# A nanobody on the surface of YoeB

The surface we are looking at belongs to the putative mRNA interferase YoeB. It is a patch of β-strands, bordered by the start of a helix and by loops, and it mixes hydrophobic side chains with hydroxyls and acids. Our binder is a nanobody. Every structure and outcome here comes from a computational model: plausible, but untested by experiment.

Target: MSQKTKLQNKKAATENAQVSFTTIGWEDFEHWRASDTKIHAEICRLIGECMRTPFEGLGKPEPLKGDLSGYWSRRITKEHRFVYYFSAGMLTVIACRYHY

Starting nanobody: QVQLQESGGGLVQPGGSLRLSCAASGSIFSKNLMGWYRQTPGNQRELVATIDSDGLTFYADSLKGRFTISRENAENTVYLQMNSLKPEDTAIYYCKYFVRLRGGKTASYWGQGTQVTVSS

Folding the sequences together gives this model.
Amino acid sequence: MSQKTKLQNKKAATENAQVSFTTIGWEDFEHWRASDTKIHAEICRLIGECMRTPFEGLGKPEPLKGDLSGYWSRRITKEHRFVYYFSAGMLTVIACRYHY
Amino acid sequence: QVQLQESGGGLVQPGGSLRLSCAASGSIFSKNLMGWYRQTPGNQRELVATIDSDGLTFYADSLKGRFTISRENAENTVYLQMNSLKPEDTAIYYCKYFVRLRGGKTASYWGQGTQVTVSS
């Protein structure tokens, strides 16, 4: 495998990290897409931020405790939170409407 | 309320396999996220794998390739197939059921746990 091919594979793997939505997360995302373009855009910004730096950056990311242990949260607005899980280059959007 | 019953734990030799089951009953939600966590003494529960009501799965990095989560929606049951078990997999395995309640709040329900012990 050539050095150029190895570099290209590394870049593609990094750039092709996946984003998935649970059923709850997708319903929330669709809700915002239809009802509030500013909130929808902010969620898209948070998704991008998570892919770059899953546990730091925009929205004051914090690990959740108690019944939500294992998930992380970022702030969308005062009333709404972006609840997610990140592992193995994959972002899972658990929910992105309401506060837990 | 949702009740969860885990089964399938036990003692197994390194390299062996176990299949955990978790049956949910009570006030079942059609849109839910179920999963497995594990815990060793003195540590917080660690995510192992999740599967949502549409079959979308996710795994912790350290377990990729050895464990498979699946679900039977008609039975409200999830399974964790654990292969190539190592002593480090020894833990109590907990089933978790995650939903959105009326009014927008989220809730998690936990099973009582099932012990998995991997020892030579």
């Amino acid at each position: 495998m050539s050095q150029k091919t190895k570099l290209q594979n590394k870049k593609a793997a990094t750039e092709n990290a996946q984003v998935s939505f649970t059923t709850i997360g997708w319903e929330d995302f669709e809700h915002w897409r239809a009802s509030d373009t500013k909130i929808h855009a902010e969620i898209c910004r948070l998704i991008g931020e998570c892919m770059r730096t899953p546990f730091e950056g925009l929205g004051k990311p914090e690990p959740l405790k108690g019944d939500l242990s294992g998930y992380w949260s970022r702030r969308i607005t005062k009333e709404h939170r972006f609840v997610y899980y990140f592992s193995a280059g994959m972002l899972t959007v658990i929910a992105c409407r309401y506060h837990y | 309320q949702v009740q969860l019953q885990e089964s399938g734990g036990g003692l197994v030799q390194p390299g062996g396999s176990l299949r955990l089951s978790c049956a949910a009953s009570g006030s079942i939600f059609s849109k839910n996220l179920m999963g497995w966590y594990r815990q060793t003494p003195g540590n917080q529960r660690e995510l192992v794998a999740t599967i949502d009501s549409d079959g979308l799965t996710f795994y912790a990095d350290s377990l990729k390739g050895r464990f498979t989560i699946s679900r039977e929606n008609a039975e409200n049951t999830v399974y964790l197939q654990m292969n190539s078990l190592k002593p480090e997999d020894t833990a109590i395995y907990y089933c978790k059921y995650f939903v959105r309640l009326r009014g927008g709040k989220t809730a998690s329900y936990w099973g009582q746990g099932t012990q998995v012990t991997v020892s030579s």

Numbering runs sequentially along each chain, not by an antibody scheme. All edits are in the nanobody, and each variant is built on and compared with the best design so far, which we call the reference.

## CDR3, CDR1 and the start of the helix

We begin in CDR3 with K96→Y + F98→V + G104→Y, and the predicted strength of binding shrinks sharply. In the reference, K96 hydrogen-bonds to the backbone of target D67, F98 rests against target I24, L68, Y71 and I94, and G104 grazes target Y98. The variant has no reliable placement, so we cannot apportion blame.

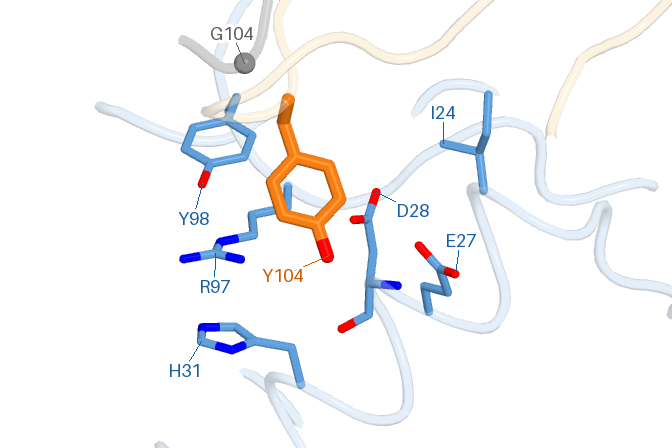
G104→Y, overlaid on the earlier pose near target D28, R97 and Y98, with the old side chain gray, the new one orange and target residues blue. Only one of the repeated predictions is pictured each time, with dashes for its possible hydrogen bonds; the text counts only contacts that most of the models share.

Set against the reference, K31→S + L33→I + S108→A is predicted to bind far better. In CDR1, serine replaces the lysine's salt bridge to target E27 with a hydrogen bond, while position 33 keeps target T22 and trades I94 for I24. In CDR3, alanine still touches target D67 but loses a backbone hydrogen bond. Shorter side chains may let the surfaces settle together, though no single edit can claim the gain. This becomes the reference.

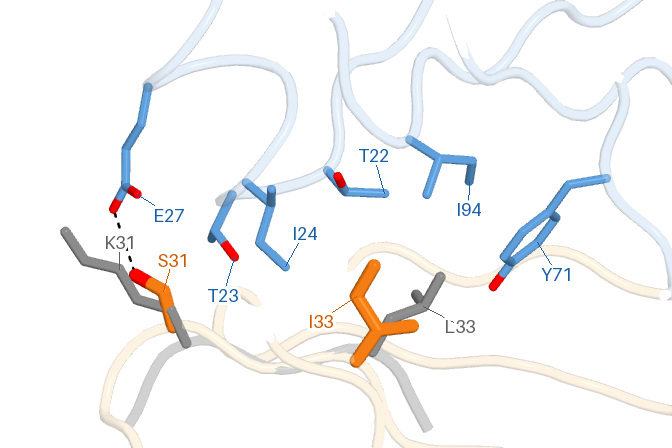
L33→I and K31→S beside target T22, I24, E27 and I94.

## CDR2 and the strands

As far as predicted binding goes, S53→T in CDR2 is highly detrimental. The serine hydrogen-bonds to target T23. Threonine keeps the hydroxyl, yet makes no lasting contact, and the nanobody sits differently. Perhaps the extra methyl is awkward in this particular design.

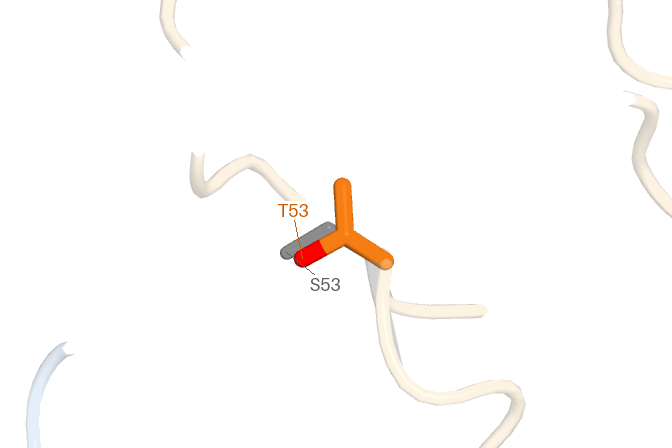
S53→T, with the old binder overlaid on the new pose and no target residue close enough to draw.

For F58→N, also in CDR2, the computed change in binding is an increase. The ring lies against target Y71, Y85, T92 and I94. Asparagine keeps Y85 and T92 and adds a hydrogen bond to the latter, while the backbone of nanobody Y59 gains one to target S87. An amide plausibly suits this hydroxyl-bearing patch. We carry N58 forward.

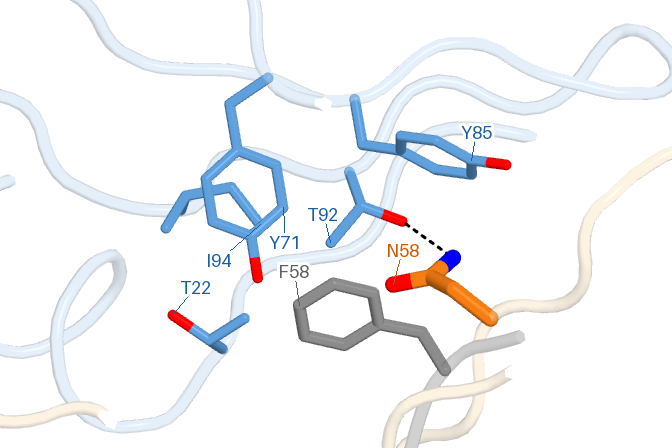
F58→N among target Y71, Y85, T92 and I94.

## Across the binding loops

We evaluate K105→R in CDR3, and it is predicted neither to help nor to hurt binding. Neither basic side chain stays in touch with the target, so the reference stands.

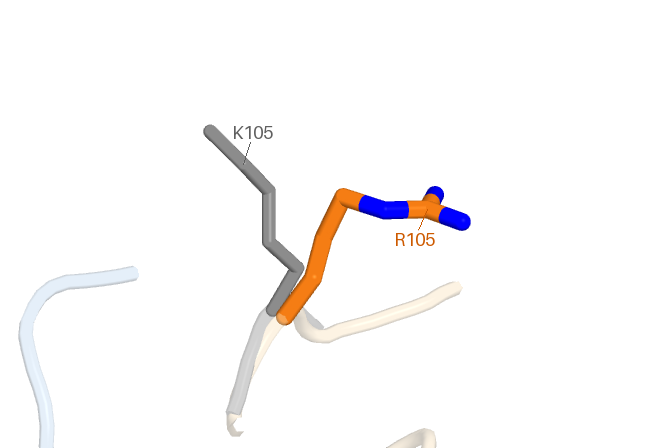
K105→R, with no target residue close enough to draw.

With S53→D + G55→E + T106→D, the modelled strength of binding falls steeply. In the reference, S53 bonds to target T23, its CDR2 neighbour G55 has no regular partner, and T106 in CDR3 brushes target L68 and Y100. No dependable pose emerges. Added negative charge may be unwelcome on a surface with acids of its own.

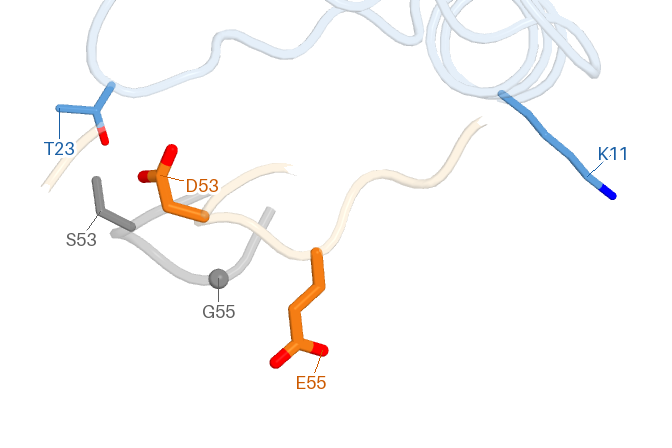
S53→D and G55→E near target K11 and T23.

Compared with the reference, F98→L + T106→L has superior predicted binding. Both sit in CDR3. Position 98 keeps its contact with target L68, and position 106 goes from skimming that leucine to packing against it. Better hydrophobic cover is a reasonable explanation, although the edits are not tested separately. Both enter the reference.

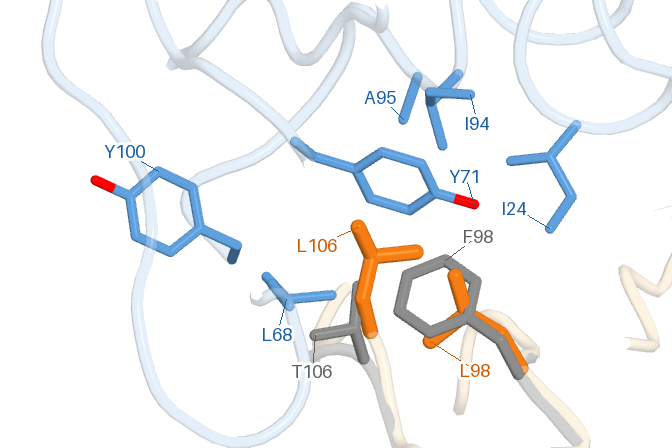
F98→L and T106→L near target I24, L68, Y71 and I94.

For binding, S31→Y + L56→A + L106→P is expected to be very damaging. It removes the serine that bonds to target E27, shortens the CDR2 leucine lying on target S20 and T22, and puts a backbone-constraining proline where leucine meets target L68. The model cannot place this variant with confidence.

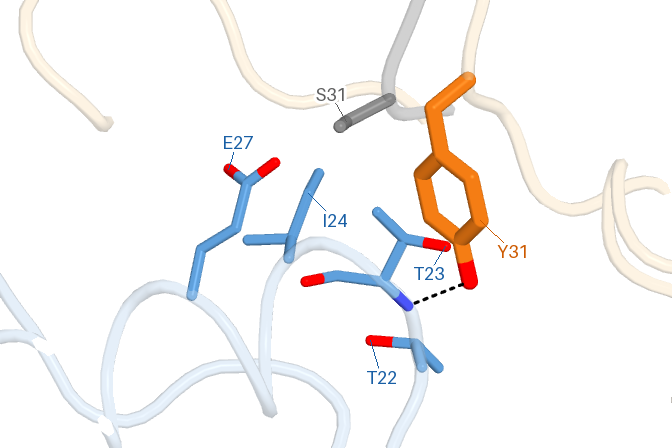
S31→Y beside target T23, I24 and E27.

The predicted change for L56→Y + R100→T + L106→V is a large decrease in binding. In CDR3, R100 forms a salt bridge with target D28, bonds to the backbone of target R97 and leans on target Y98. Threonine lacks its charge and reach. The leucines facing target S20, T22 and L68 change too, and without a trustworthy pose we cannot separate the effects.

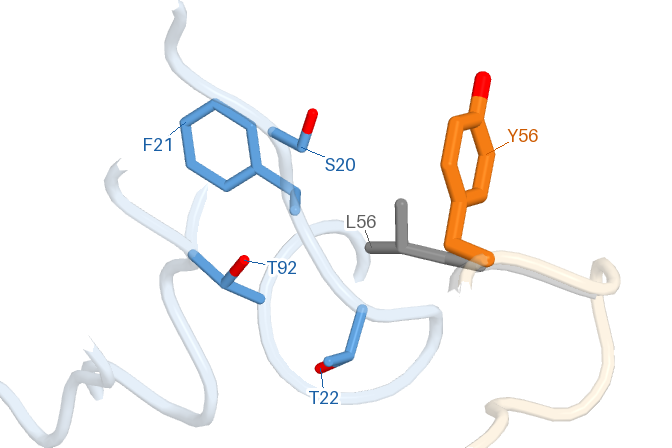
L56→Y, overlaid on the earlier pose near target S20, F21 and T22.

When we assess L98→Y + R100→I + A108→G, it is predicted to hurt binding badly. These CDR3 edits put a polar ring at the contact with target L68, remove the charge facing target D28, and delete the methyl against target D67. Again the placement is uncertain. The lost salt bridge is one suspect among several.

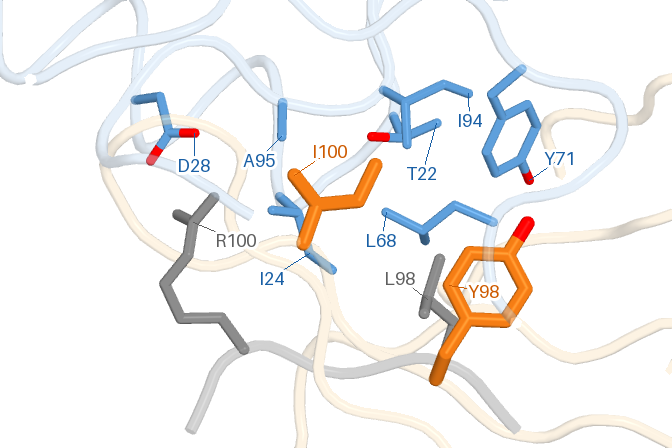
R100→I and L98→Y, overlaid on the earlier pose near target D28, L68 and Y71.

## Around target T22 and T23

For S53→T + L56→V, the predicted strength of binding holds about level. This time threonine keeps the hydrogen bond to target T23, while valine only skims target S20, F21 and T92, giving up the leucine's closer fit. So T53 can be accommodated, perhaps because of its smaller neighbour or the edits adopted since. We keep the reference.

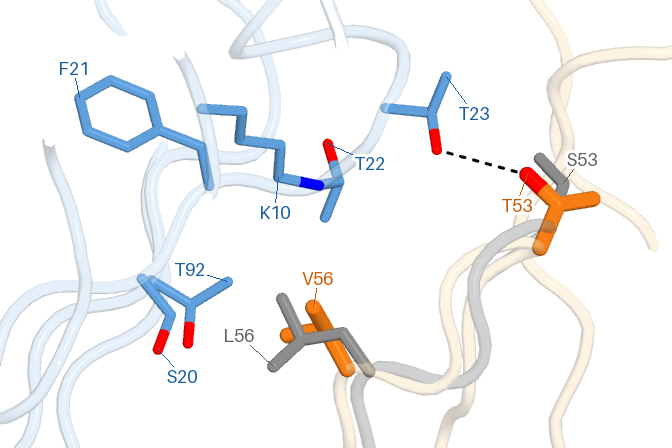
L56→V and S53→T near target S20, F21, T22 and T23.

Against the reference, N32→S + I33→Y + D54→Y comes out far inferior in modelled binding. In CDR1, position 32 loses its faint touch on target T23. The tyrosines still meet target T22 and T23, respectively, but the pose shifts. Nanobody D52 loses target T22 and the T23 backbone, and framework Y37 loses its bond to the backbone of target S69. The rings may be too bulky here.

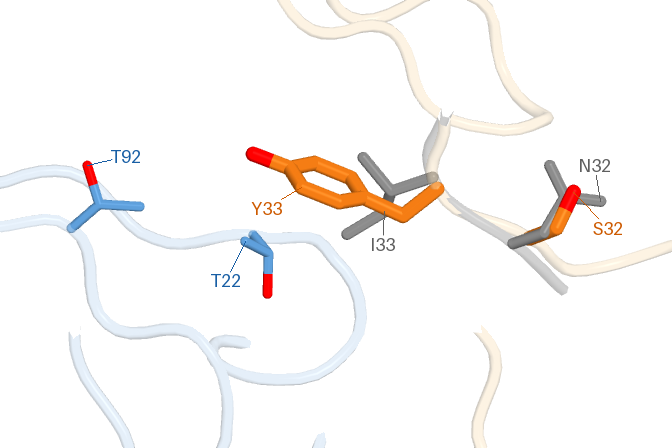
I33→Y and N32→S, with the old binder overlaid on the new pose, near target T22 and T92.

## Toward the target's D28 and L68

Where predicted binding is concerned, R100→K is neutral. Lysine preserves the salt bridge to target D28 and the bond to the target R97 backbone, and rests on target I24 instead of Y98. A long, positive side chain seems to be what counts. Arginine stays.

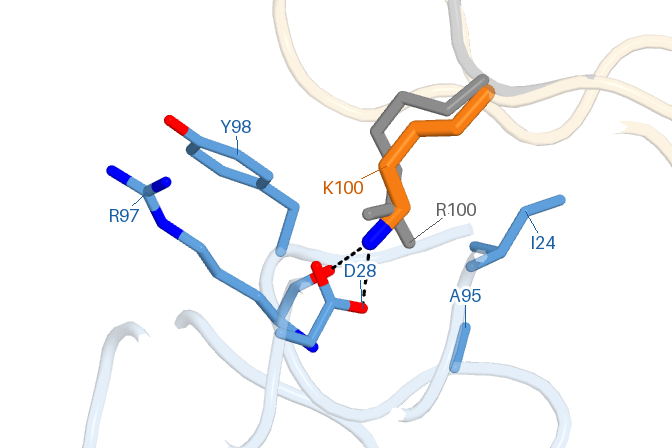
R100→K among target I24, D28, R97 and Y98.

For V99→L + G103→D + A108→L, all in CDR3, the expected change in binding is a large drop. Positions 99 and 103 remain marginal, near target I24 and Y98. The leucine at 108 reaches beyond target D67 to L68, while nanobody L98 and L106 both lose L68 and nanobody K96 loses the D67 backbone. The larger side chain may be displacing useful neighbours.

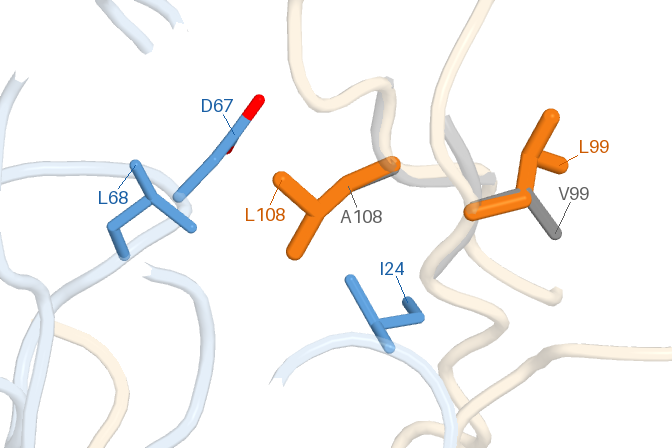
A108→L and V99→L, with the old binder overlaid on the new pose, near target I24, D67 and L68.

Evaluating D52→S + R100→M, we find it greatly harms computed binding. In CDR2, D52 sits against target T22 and bonds to the T23 backbone, whereas serine merely grazes target Y71. Methionine abandons target D28 and R97 for L68, I94 and Y100. The pose moves, and nanobody S31 loses target E27. The new hydrophobic contacts apparently cannot replace the polar anchors.

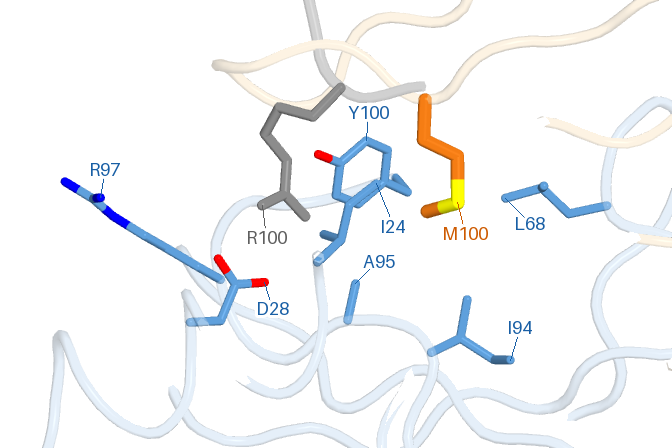
R100→M among target D28, L68, I94, R97 and Y100.

## CDR1 and the strand face

With S31→L + N58→F + L106→T, binding strength is predicted to shrink dramatically. The side chains that hydrogen-bond to target E27 and T92 both go, as does a leucine against target L68, and no convincing pose results. F58 and T106 both occur in earlier references, which casts suspicion on L31 without isolating it.

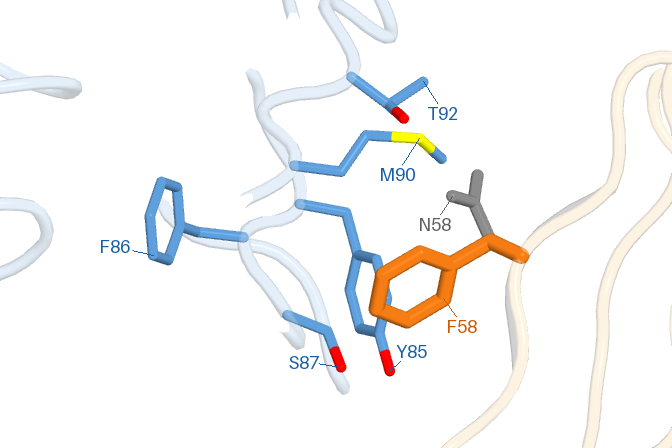
N58→F, overlaid on the earlier pose near target Y85, M90 and T92.

Beside the reference, N32→Y is essentially indistinguishable in predicted binding. Asparagine brushes target T23, tyrosine brushes T23 and I24, and nanobody I33 picks up target I94. This peripheral position seems to have room for a ring, but we retain asparagine.

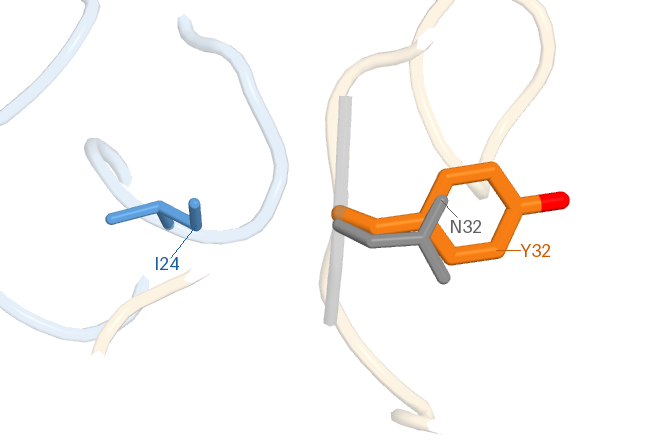
N32→Y near target I24.

In terms of modelled binding, I33→L + N58→F makes little difference. Both restore starting residues. Leucine adds target I24 and I94 to its contact with T22, and phenylalanine regains target Y71 and I94 but gives up the T92 hydrogen bond. Broader packing may offset that loss, so the advantage of N58 appears to depend on context. The reference is unchanged.

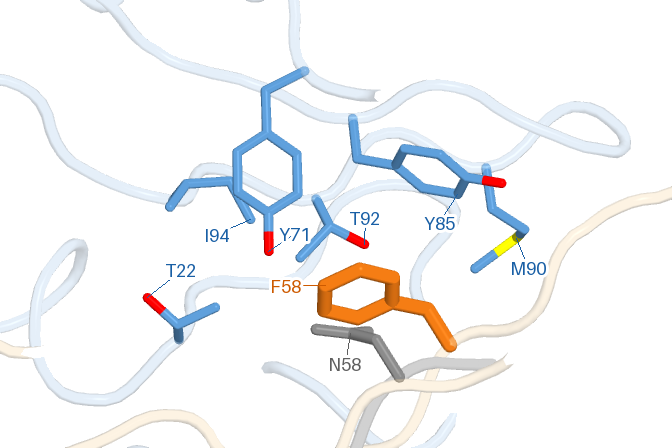
N58→F among target Y71, Y85, T92 and I94.

The predicted change in binding for S31→G + L56→F is a decrease. Glycine forfeits the hydrogen bond to target E27 and only grazes target T23 and I24. Phenylalanine keeps target S20 but exchanges T22 for M90. Either loss could contribute.

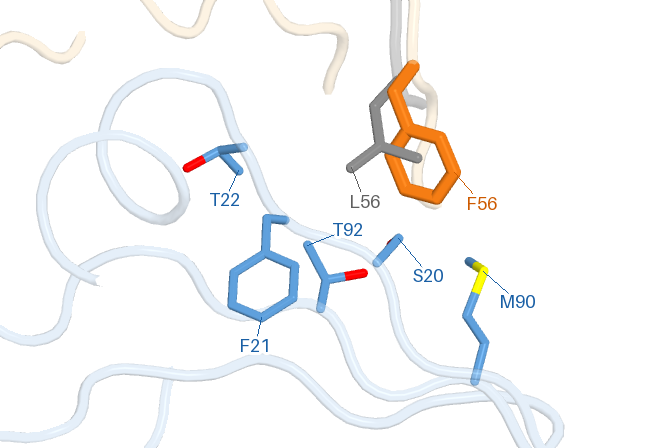
L56→F near target S20, T22 and M90.

## What this surface wants

The best design overall carries K31→S + L33→I + F58→N + F98→L + T106→L + S108→A. It is predicted to bind far better than the start, with a confidently modelled interface.

Final nanobody: QVQLQESGGGLVQPGGSLRLSCAASGSIFSSNIMGWYRQTPGNQRELVATIDSDGLTNYADSLKGRFTISRENAENTVYLQMNSLKPEDTAIYYCKYLVRLRGGKLAAYWGQGTQVTVSS

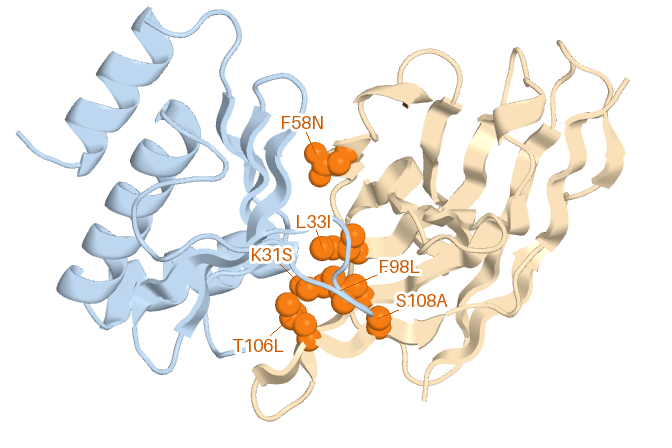
The final complex, with the target pale blue, the nanobody pale orange and side chains that differ from the start as orange spheres.

Around the helix, the predictions favor polar partners: a serine at nanobody position 31 for target E27, D52 and S53 for the backbone and hydroxyl of target T23, and arginine or lysine at 100 for target D28.

On the strand face, they favor medium aliphatic side chains at nanobody 33 and 56, beside target T22, and an amide at 58 for target T92, though phenylalanine is comparable when paired with L33. Framework residues contribute too, with L47 on target Y85 and D61 bonding to target S87.

At the target's D67–L68 loop, they favor leucines at nanobody 98 and 106, a small alanine at 108, and K96 bonding to the backbone. Nanobody positions 32 and 105 look more forgiving.

What they disfavor, mostly on the evidence of combined edits, is removing the positive charge at nanobody 100, losing the serine at 31, introducing several acids together, and adding bulk at 33, 54, 56 or 108.